Client: My target is a nuclear transport factor 2 family protein from Sphingobacteriales: MKINNLIIITMAAALSACIKTDNRGAANTAAAKSMFEAFNRHDWKAMANHYADTASFLDPSFGPQYVKKTRAETAEKYTAMQQMFADIKDDIDAIHASGDVVVVEFTSSGTPQGGQKWHLPICSVLTFNKDGKIIKDATYYDNE

My starting design is a 64-residue minibinder: QLSREEITPFVRPLVEVLFGDDGDDDDLEEIFEEILDSLLKKHGGPFTYRSPYSIFQYVFELRQ

This is the structural model for those sequences.
């Protein structure tokens, strides 16, 4: 009886750990969606708060290396982007999560003043820390 | 090849937004010409609907 009770307790703990693992994916997905909602409101402070204090960014236009940016630098970037594209918008097309990674496929669009509206399919791979903040943002699109 | 005439209407306001606090009009004109030359050397194709996004990302990183 004592050995059987110990086995039951151990199996219950393992099941709890498995259930806990699934909750991180859902939480990270919700955080990514909330960040895109803030982006689409042009609330750059709220959008940048989804990142850790400093995060690493990869983008085809930066070259092959990750670049570190603070939250303030991220908010400043999109403030400037809004000045160039007052209608800047990122529409989620698909979102996938596994562990601490969320992959967002989206279509970015904007209109330069005196120019034509552009649409750009983008894929971003977001890595979250245990506090639910983005520490790595690798973005991929055709810039050729 | 991207032409100077095709990208100037976008690049000039972009330089003003990103560098407008850094100096006087002569400094901005020098910055604009350097960035324009860099873009024309880097981007050999026609100006496309996705190029404004890429140009913004590239030029913003030059500030850093």

Where does it sit?

Consultant: Mainly its first and third helices meet a target surface that includes helical Lys77, Ala80, Met81 and Met84, strand residues Trp118 and Leu120, and nearby loops. All structures and binding outcomes here are computed, not measured. Each mutant is compared with the parent, the best design so far.

Client: Take G23Y, R50V, Q57V and Y58F. In the binder's loops, Gly23 has no steady partner and Arg50 salt-bridges target Asp142. In its third helix, Gln57 hydrogen-bonds to target Lys77 and Tyr58 grazes target Ser61. Do these swaps weaken binding?

Consultant: No, predicted binding looks unaffected, and the parent stays. Binder Val50 loses contact, while Val57 rests against target Ser61 and Phe62. The salt bridge seems dispensable, unless the new packing compensates.

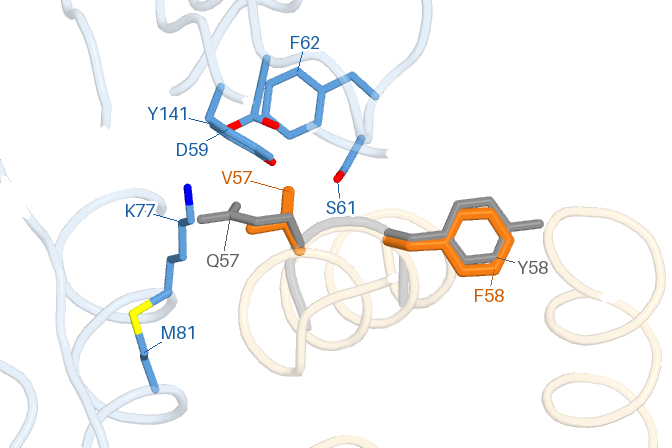
Q57V and Y58F near target Ser61, Phe62 and Lys77, with old side chains gray, new ones orange and target residues blue. The close-ups each come from a single predicted structure, whose polar contacts are dashed; the text follows the consensus of the predictions, so the two can differ.

Client: Describe the change in affinity from P13Y, R50L, F56G and F60R. Besides Arg50, these replace binder Pro13, which brushes target Met84; Phe56, which lies against target Lys77, Ala80, Met81 and Met84; and Phe60, also against Lys77.

Consultant: Predicted affinity falls sharply, with no reliable placement of the binder. Glycine probably leaves a hydrophobic patch uncovered and loosens the helix, though the other swaps may contribute.

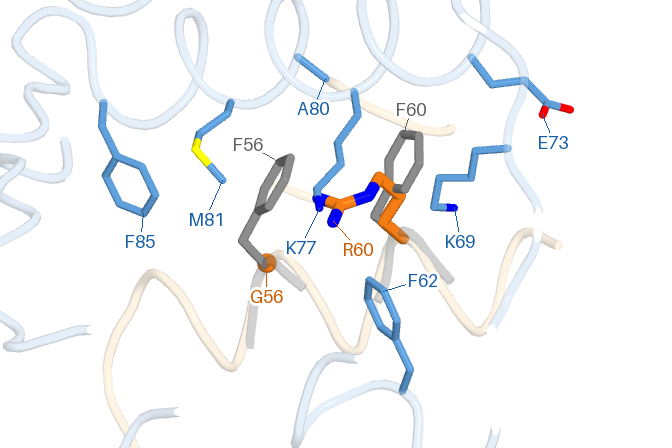
F60R and F56G, laid onto the parent's pose, near target Lys77, Ala80 and Met81.

Client: Tell me whether R50K, Q57Y, F60R and R63I improve affinity. Binder Arg50 and Arg63 pair with target Asp142 and Glu76 respectively, while Gln57 and Phe60 meet target Lys77.

Consultant: No, predicted affinity drops steeply, and the complex is too uncertain to read. One possibility is that binder Arg60 puts an unwelcome positive charge beside target Lys77.

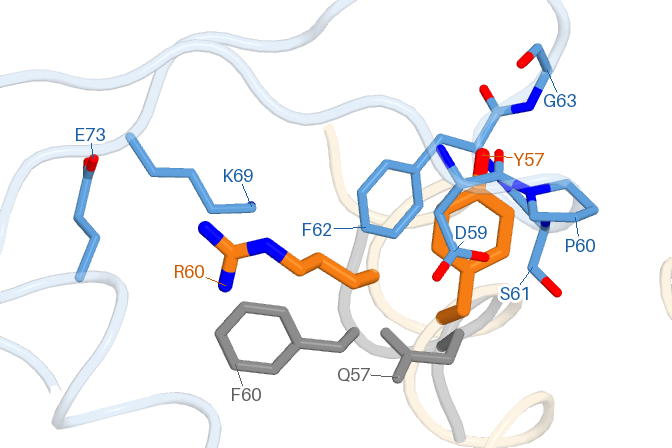
Q57Y and F60R, laid onto the parent's pose, near target Phe62, Lys69 and Glu73.

Client: Now P52I, S54T, F56L and F60D, all in the third helix. Binder Pro52 sits against target Phe85 and Trp118, Ser54's backbone bonds to target Ser61, and both phenylalanines touch Lys77. True or false: this mutant binds less well than the parent.

Consultant: True, it is predicted to bind far less well, without a dependable pose. Removing both aromatic rings plausibly strips away too much nonpolar surface.

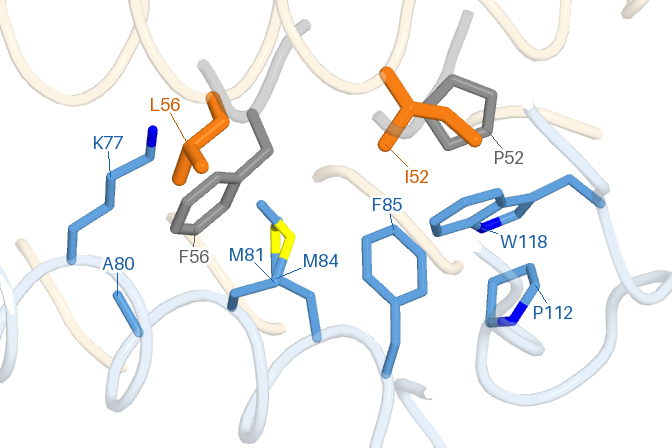
F56L and P52I near target Met81, Met84, Phe85 and Trp118.

Client: Do R50T, Q57V, Y58F and R63K weaken binding? They replace the binder arginines paired with target Asp142 and Glu76, the glutamine bonded to Lys77 and the tyrosine skimming Ser61.

Consultant: No, modelled binding is about the same, so the parent stays. Binder Thr50 touches target Leu120, Val57 meets target Asp59 and Ser61, and Lys63 has no steady partner. Both salt bridges vanish, which suggests neither anchors the complex.

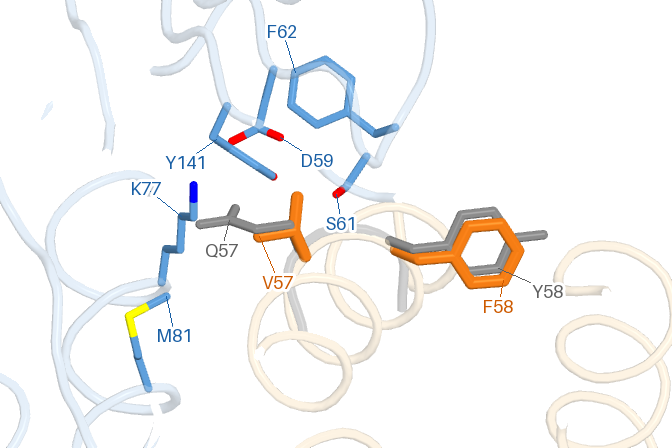
Q57V and Y58F near target Asp59, Ser61 and Lys77.

Client: What happens to affinity with L14A, L18M, F60D and Q64H? In the binder's first helix, Leu14 rests on target Met84 and Leu18 grazes Ala80. Binder Phe60 lies on target Lys77, and Gln64 brushes Lys69 and Glu73.

Consultant: Predicted affinity plunges, and no trustworthy pose emerges. Aspartate might seem a good partner for lysine, but it cannot cover lysine's hydrocarbon stem as a ring does. Shrinking binder Leu14 may hurt too.

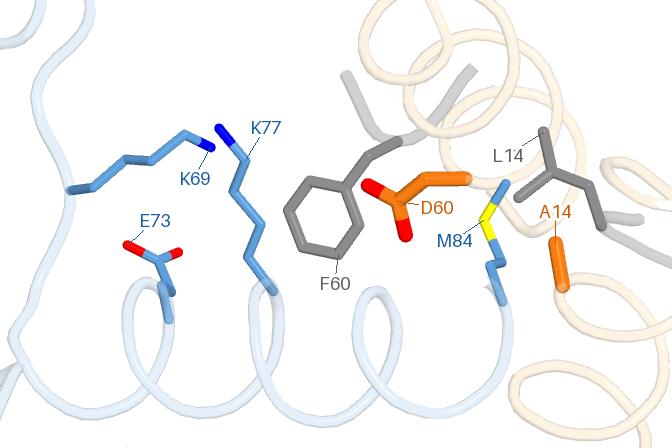
F60D and L14A near target Lys77 and Met84.

Client: Do P13R, R50T, S51N and Q57N improve affinity? Binder Pro13 skims target Met84, Arg50 pairs with Asp142, Ser51 has no steady partner, and Gln57 bonds to Lys77.

Consultant: Yes, predicted affinity improves, and this becomes the parent. Binder Arg13 packs against target Met84, and Asn51 against Leu120, while Thr50 only grazes Glu144. Binder Asn57 hydrogen-bonds to target Asp59, Lys77 and Tyr141, and Lys42 now bonds to the backbone of target Ser61. The shorter amide at 57 may fit that polar cluster better, but no swap can be credited alone.

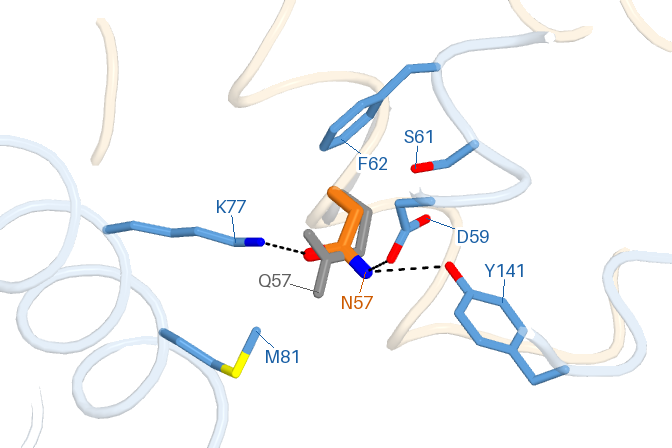
Q57N near target Asp59, Lys77 and Tyr141.

Client: Consider L18F, K42Y, F56L and N57S. Binder Leu18 brushes target Ala80, Phe56 covers the Met81 patch, and Lys42 and Asn57 make those hydrogen bonds. True or false: the mutant falls short of the parent.

Consultant: True, and by a wide margin in the prediction, which finds no convincing pose. Leucine at binder position 56 may be too small, and serine at 57 too short to span the polar cluster.

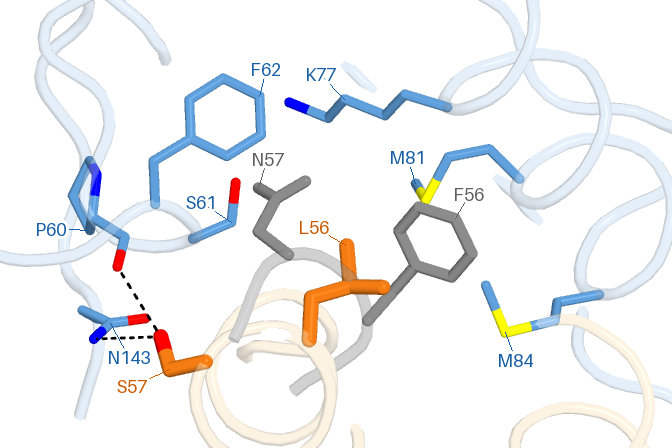
F56L and N57S near target Lys77, Met81 and Met84.

Client: Do K42R, H43F, Y53R and F60W weaken binding? In the binder's second helix, Lys42 bonds to target Ser61 and His43 skims Asn143 and Glu144. Binder Tyr53 nestles among target Met81, Trp118, Leu120, Ile122 and Tyr141, and Phe60 touches Lys77.

Consultant: No, they strengthen predicted binding, giving a new parent. Binder Arg53 keeps most of that packing, adding a salt bridge to target Asp90 and a hydrogen bond to Ser108. Binder Trp60 spreads over target Glu76, Lys77 and Ala80, while Arg42 and Phe43 merely graze Asn143. Arginine likely suits a pocket with nonpolar walls and a polar end, though the larger ring at 60 may matter as much.

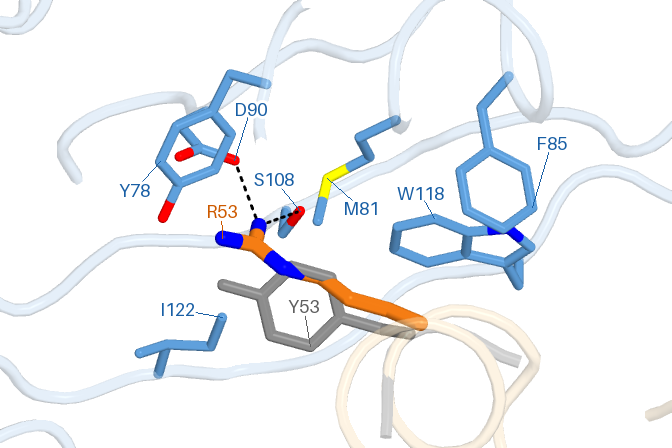
Y53R near target Met81, Asp90, Ser108 and Trp118.

Client: Describe the effect of L14S, F43P, R53E and F56I. Binder Leu14 and Phe56 both contact target Met84, Phe43 skims Asn143, and Arg53 pairs with Asp90.

Consultant: Predicted affinity falls greatly, leaving no credible pose. Binder Glu53 would probably repel target Asp90, proline can disrupt a helix, and the remaining swaps shed hydrophobic bulk.

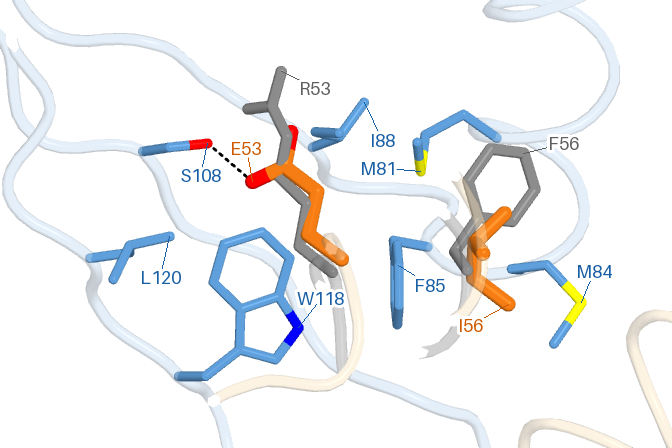
R53E and F56I near target Met81, Met84 and Trp118.

Client: Is affinity any better with L14A, Y49W, W60Y and E61Q? Binder Leu14 rests on target Met84, Tyr49 grazes Glu144, Trp60 covers Glu76, Lys77 and Ala80, and Glu61 salt-bridges Lys69.

Consultant: No, predicted affinity drops a long way. Binder Tyr60 keeps target Lys77 and bonds to Glu73's backbone, but gives up Glu76 and Ala80. Binder Gln61 offers target Lys69 only a hydrogen bond. Although binder Ala14 still reaches target Met84, Val17 loses it and Phe10 loses Phe85, so looser packing is a plausible cause.

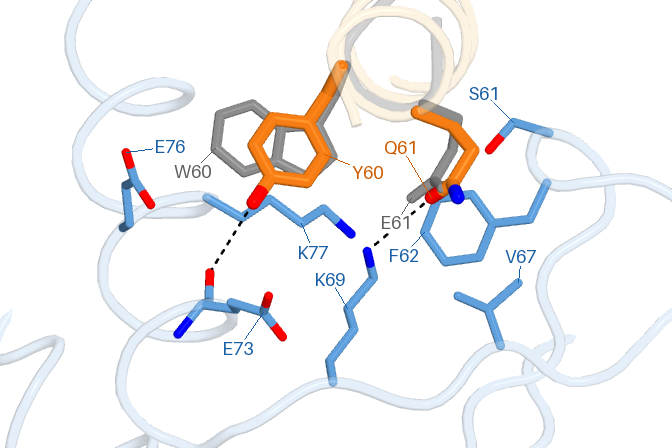
W60Y and E61Q near target Lys69, Glu73 and Lys77.

Client: Take L14S, S54F, Y58N and E61D. Binder Leu14 touches target Met84, Ser54 now bonds to Asn143, Tyr58 brushes Ser61, and Glu61 pairs with Lys69. True or false: binding no longer matches the parent's.

Consultant: True, it is predicted to be much weaker. Binder Phe54 gains packing on target Pro60, Ser61, Tyr141 and Asn143, but Ser14 hardly reaches Met84 and the shorter Asp61 loses the salt bridge. Binder Phe56 also loses target Lys77, and Trp60 loses Ala80, perhaps because the new ring displaces the helix.

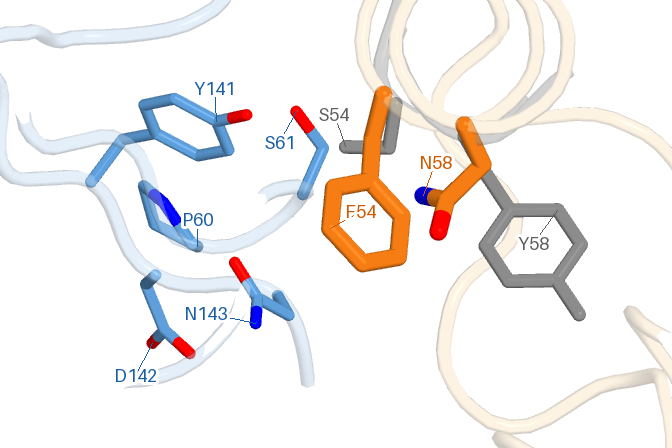
S54F and Y58N near target Pro60, Ser61, Tyr141 and Asn143.

Client: Do Q1Y, E6Q, L14F and V17M weaken binding? Binder Gln1 skims target Trp118, and Glu6 skims Gly114 and Gly115. Binder Leu14 and Val17 share target Met84, with Val17 also on Ala80 and Gln83.

Consultant: Yes, severely, according to the prediction. Binder Phe14 and Met17 keep the same partners, while Tyr1 and Gln6 lose their faint contacts. That hardly explains so large a fall, though bulkier side chains might strain the fit.

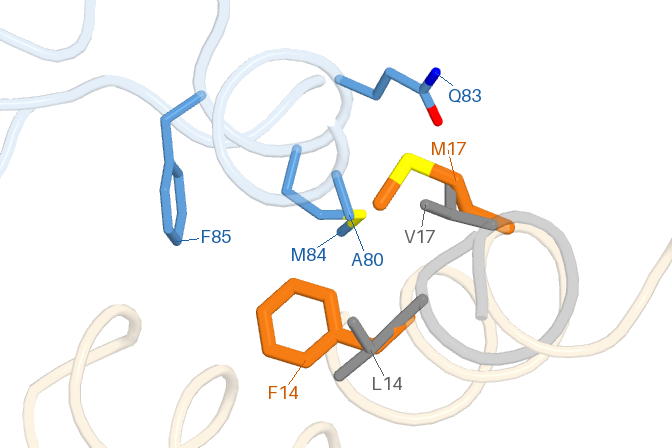
V17M and L14F near target Ala80, Gln83 and Met84.

Client: How does affinity change with F43Y, F56Y, N57Y and Y58F? Binder Phe43 and Tyr58 graze target Asn143 and Ser61 respectively, Phe56 covers the Met81 patch, and Asn57 bonds to Lys77 and Tyr141 in this parent.

Consultant: Predicted affinity falls. Binder Tyr56 keeps its packing and bonds to the target backbone, and Tyr57 bonds to target Tyr78. However, binder Arg53 abandons target Asp90 and Ser108 for Asp59. The new bonds apparently do not repay that rearrangement.

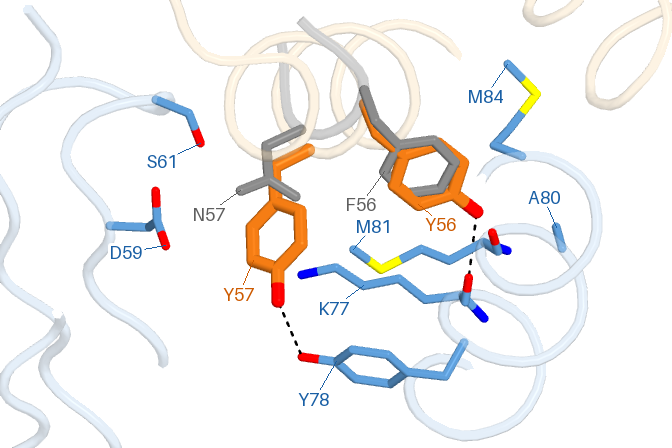
F56Y and N57Y near target Lys77, Tyr78 and Met81.

Client: Tell me whether E6Q, F43D, N51M and P52K improve affinity. Binder Glu6 brushes the target's Gly114 loop and Phe43 brushes Asn143. Binder Asn51 lies on target Trp118 and Leu120, and Pro52 on Phe85 and Trp118.

Consultant: No, expected affinity drops heavily. Binder Met51 only grazes target Asn143, and Lys52 meets Phe85 and Pro112, so both let go of Trp118. That loss may be costly, and proline probably also helps start the binder's third helix.

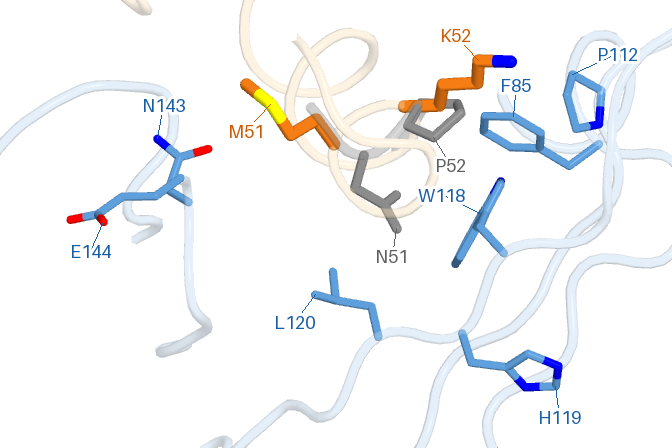
P52K and N51M near target Phe85, Trp118 and Leu120.

Client: Consider L14I, F43W, R53K and S54G. Binder Leu14 touches target Met84, Phe43 skims Asn143, Arg53 bonds to Asp90 and Ser108, and Ser54 bonds to Asn143. True or false: this binds less well than the parent.

Consultant: True, far less well in the prediction. Yet binder Lys53 keeps both bonds, Ile14 still meets target Met84, and Trp43 bonds to Asn143's backbone. Binder Gly54 trades target Asn143 for Ser61, and Asn51 loses Trp118. The contacts leave the size of the drop unexplained, though glycine may destabilize the helix.

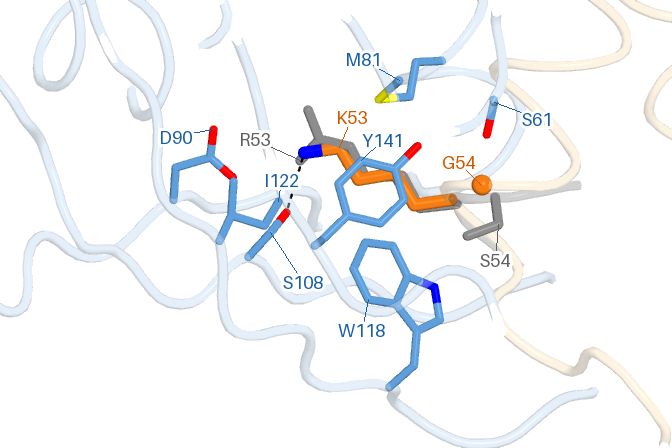
R53K and S54G near target Ser61, Asp90, Ser108 and Trp118.

Client: Which design comes out best?

Consultant: The one carrying P13R, R50T, S51N and Q57N together with K42R, H43F, Y53R and F60W. Its modelled interface is confident, and it is predicted to bind better than the start: QLSREEITPFVRRLVEVLFGDDGDDDDLEEIFEEILDSLLKRFGGPFTYTNPRSIFNYVWELRQ

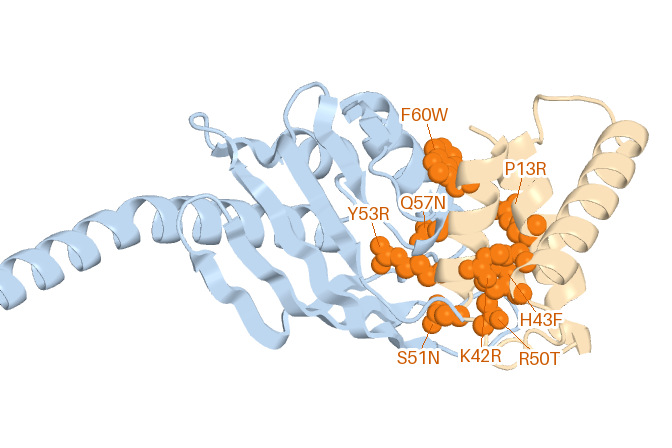
The final complex, with the target pale blue, the binder pale orange and side chains that differ from the start as orange spheres.

Client: So what does this target want from a binder?

Consultant: The predictions favor hydrophobic cover for the target's Lys77-to-Phe85 stretch, from binder Phe10, Leu14, Val17, Phe56 and Trp60. They favor binder Asn51 and Pro52 against target Trp118, and a long, positive Arg53 reaching target Asp90 and Ser108. Around these, binder Ser54 bonds to target Asn143, Asn57 to Lys77 and Tyr141, and Glu61 pairs with Lys69. The arginines at binder positions 50 and 63 look replaceable.

The predictions disfavor losing the ring at binder position 56, putting a charge at 60 or an acid at 53, and replacing Leu14, since every mutant that does so fares much worse. The swaps come in groups, so each preference is an inference.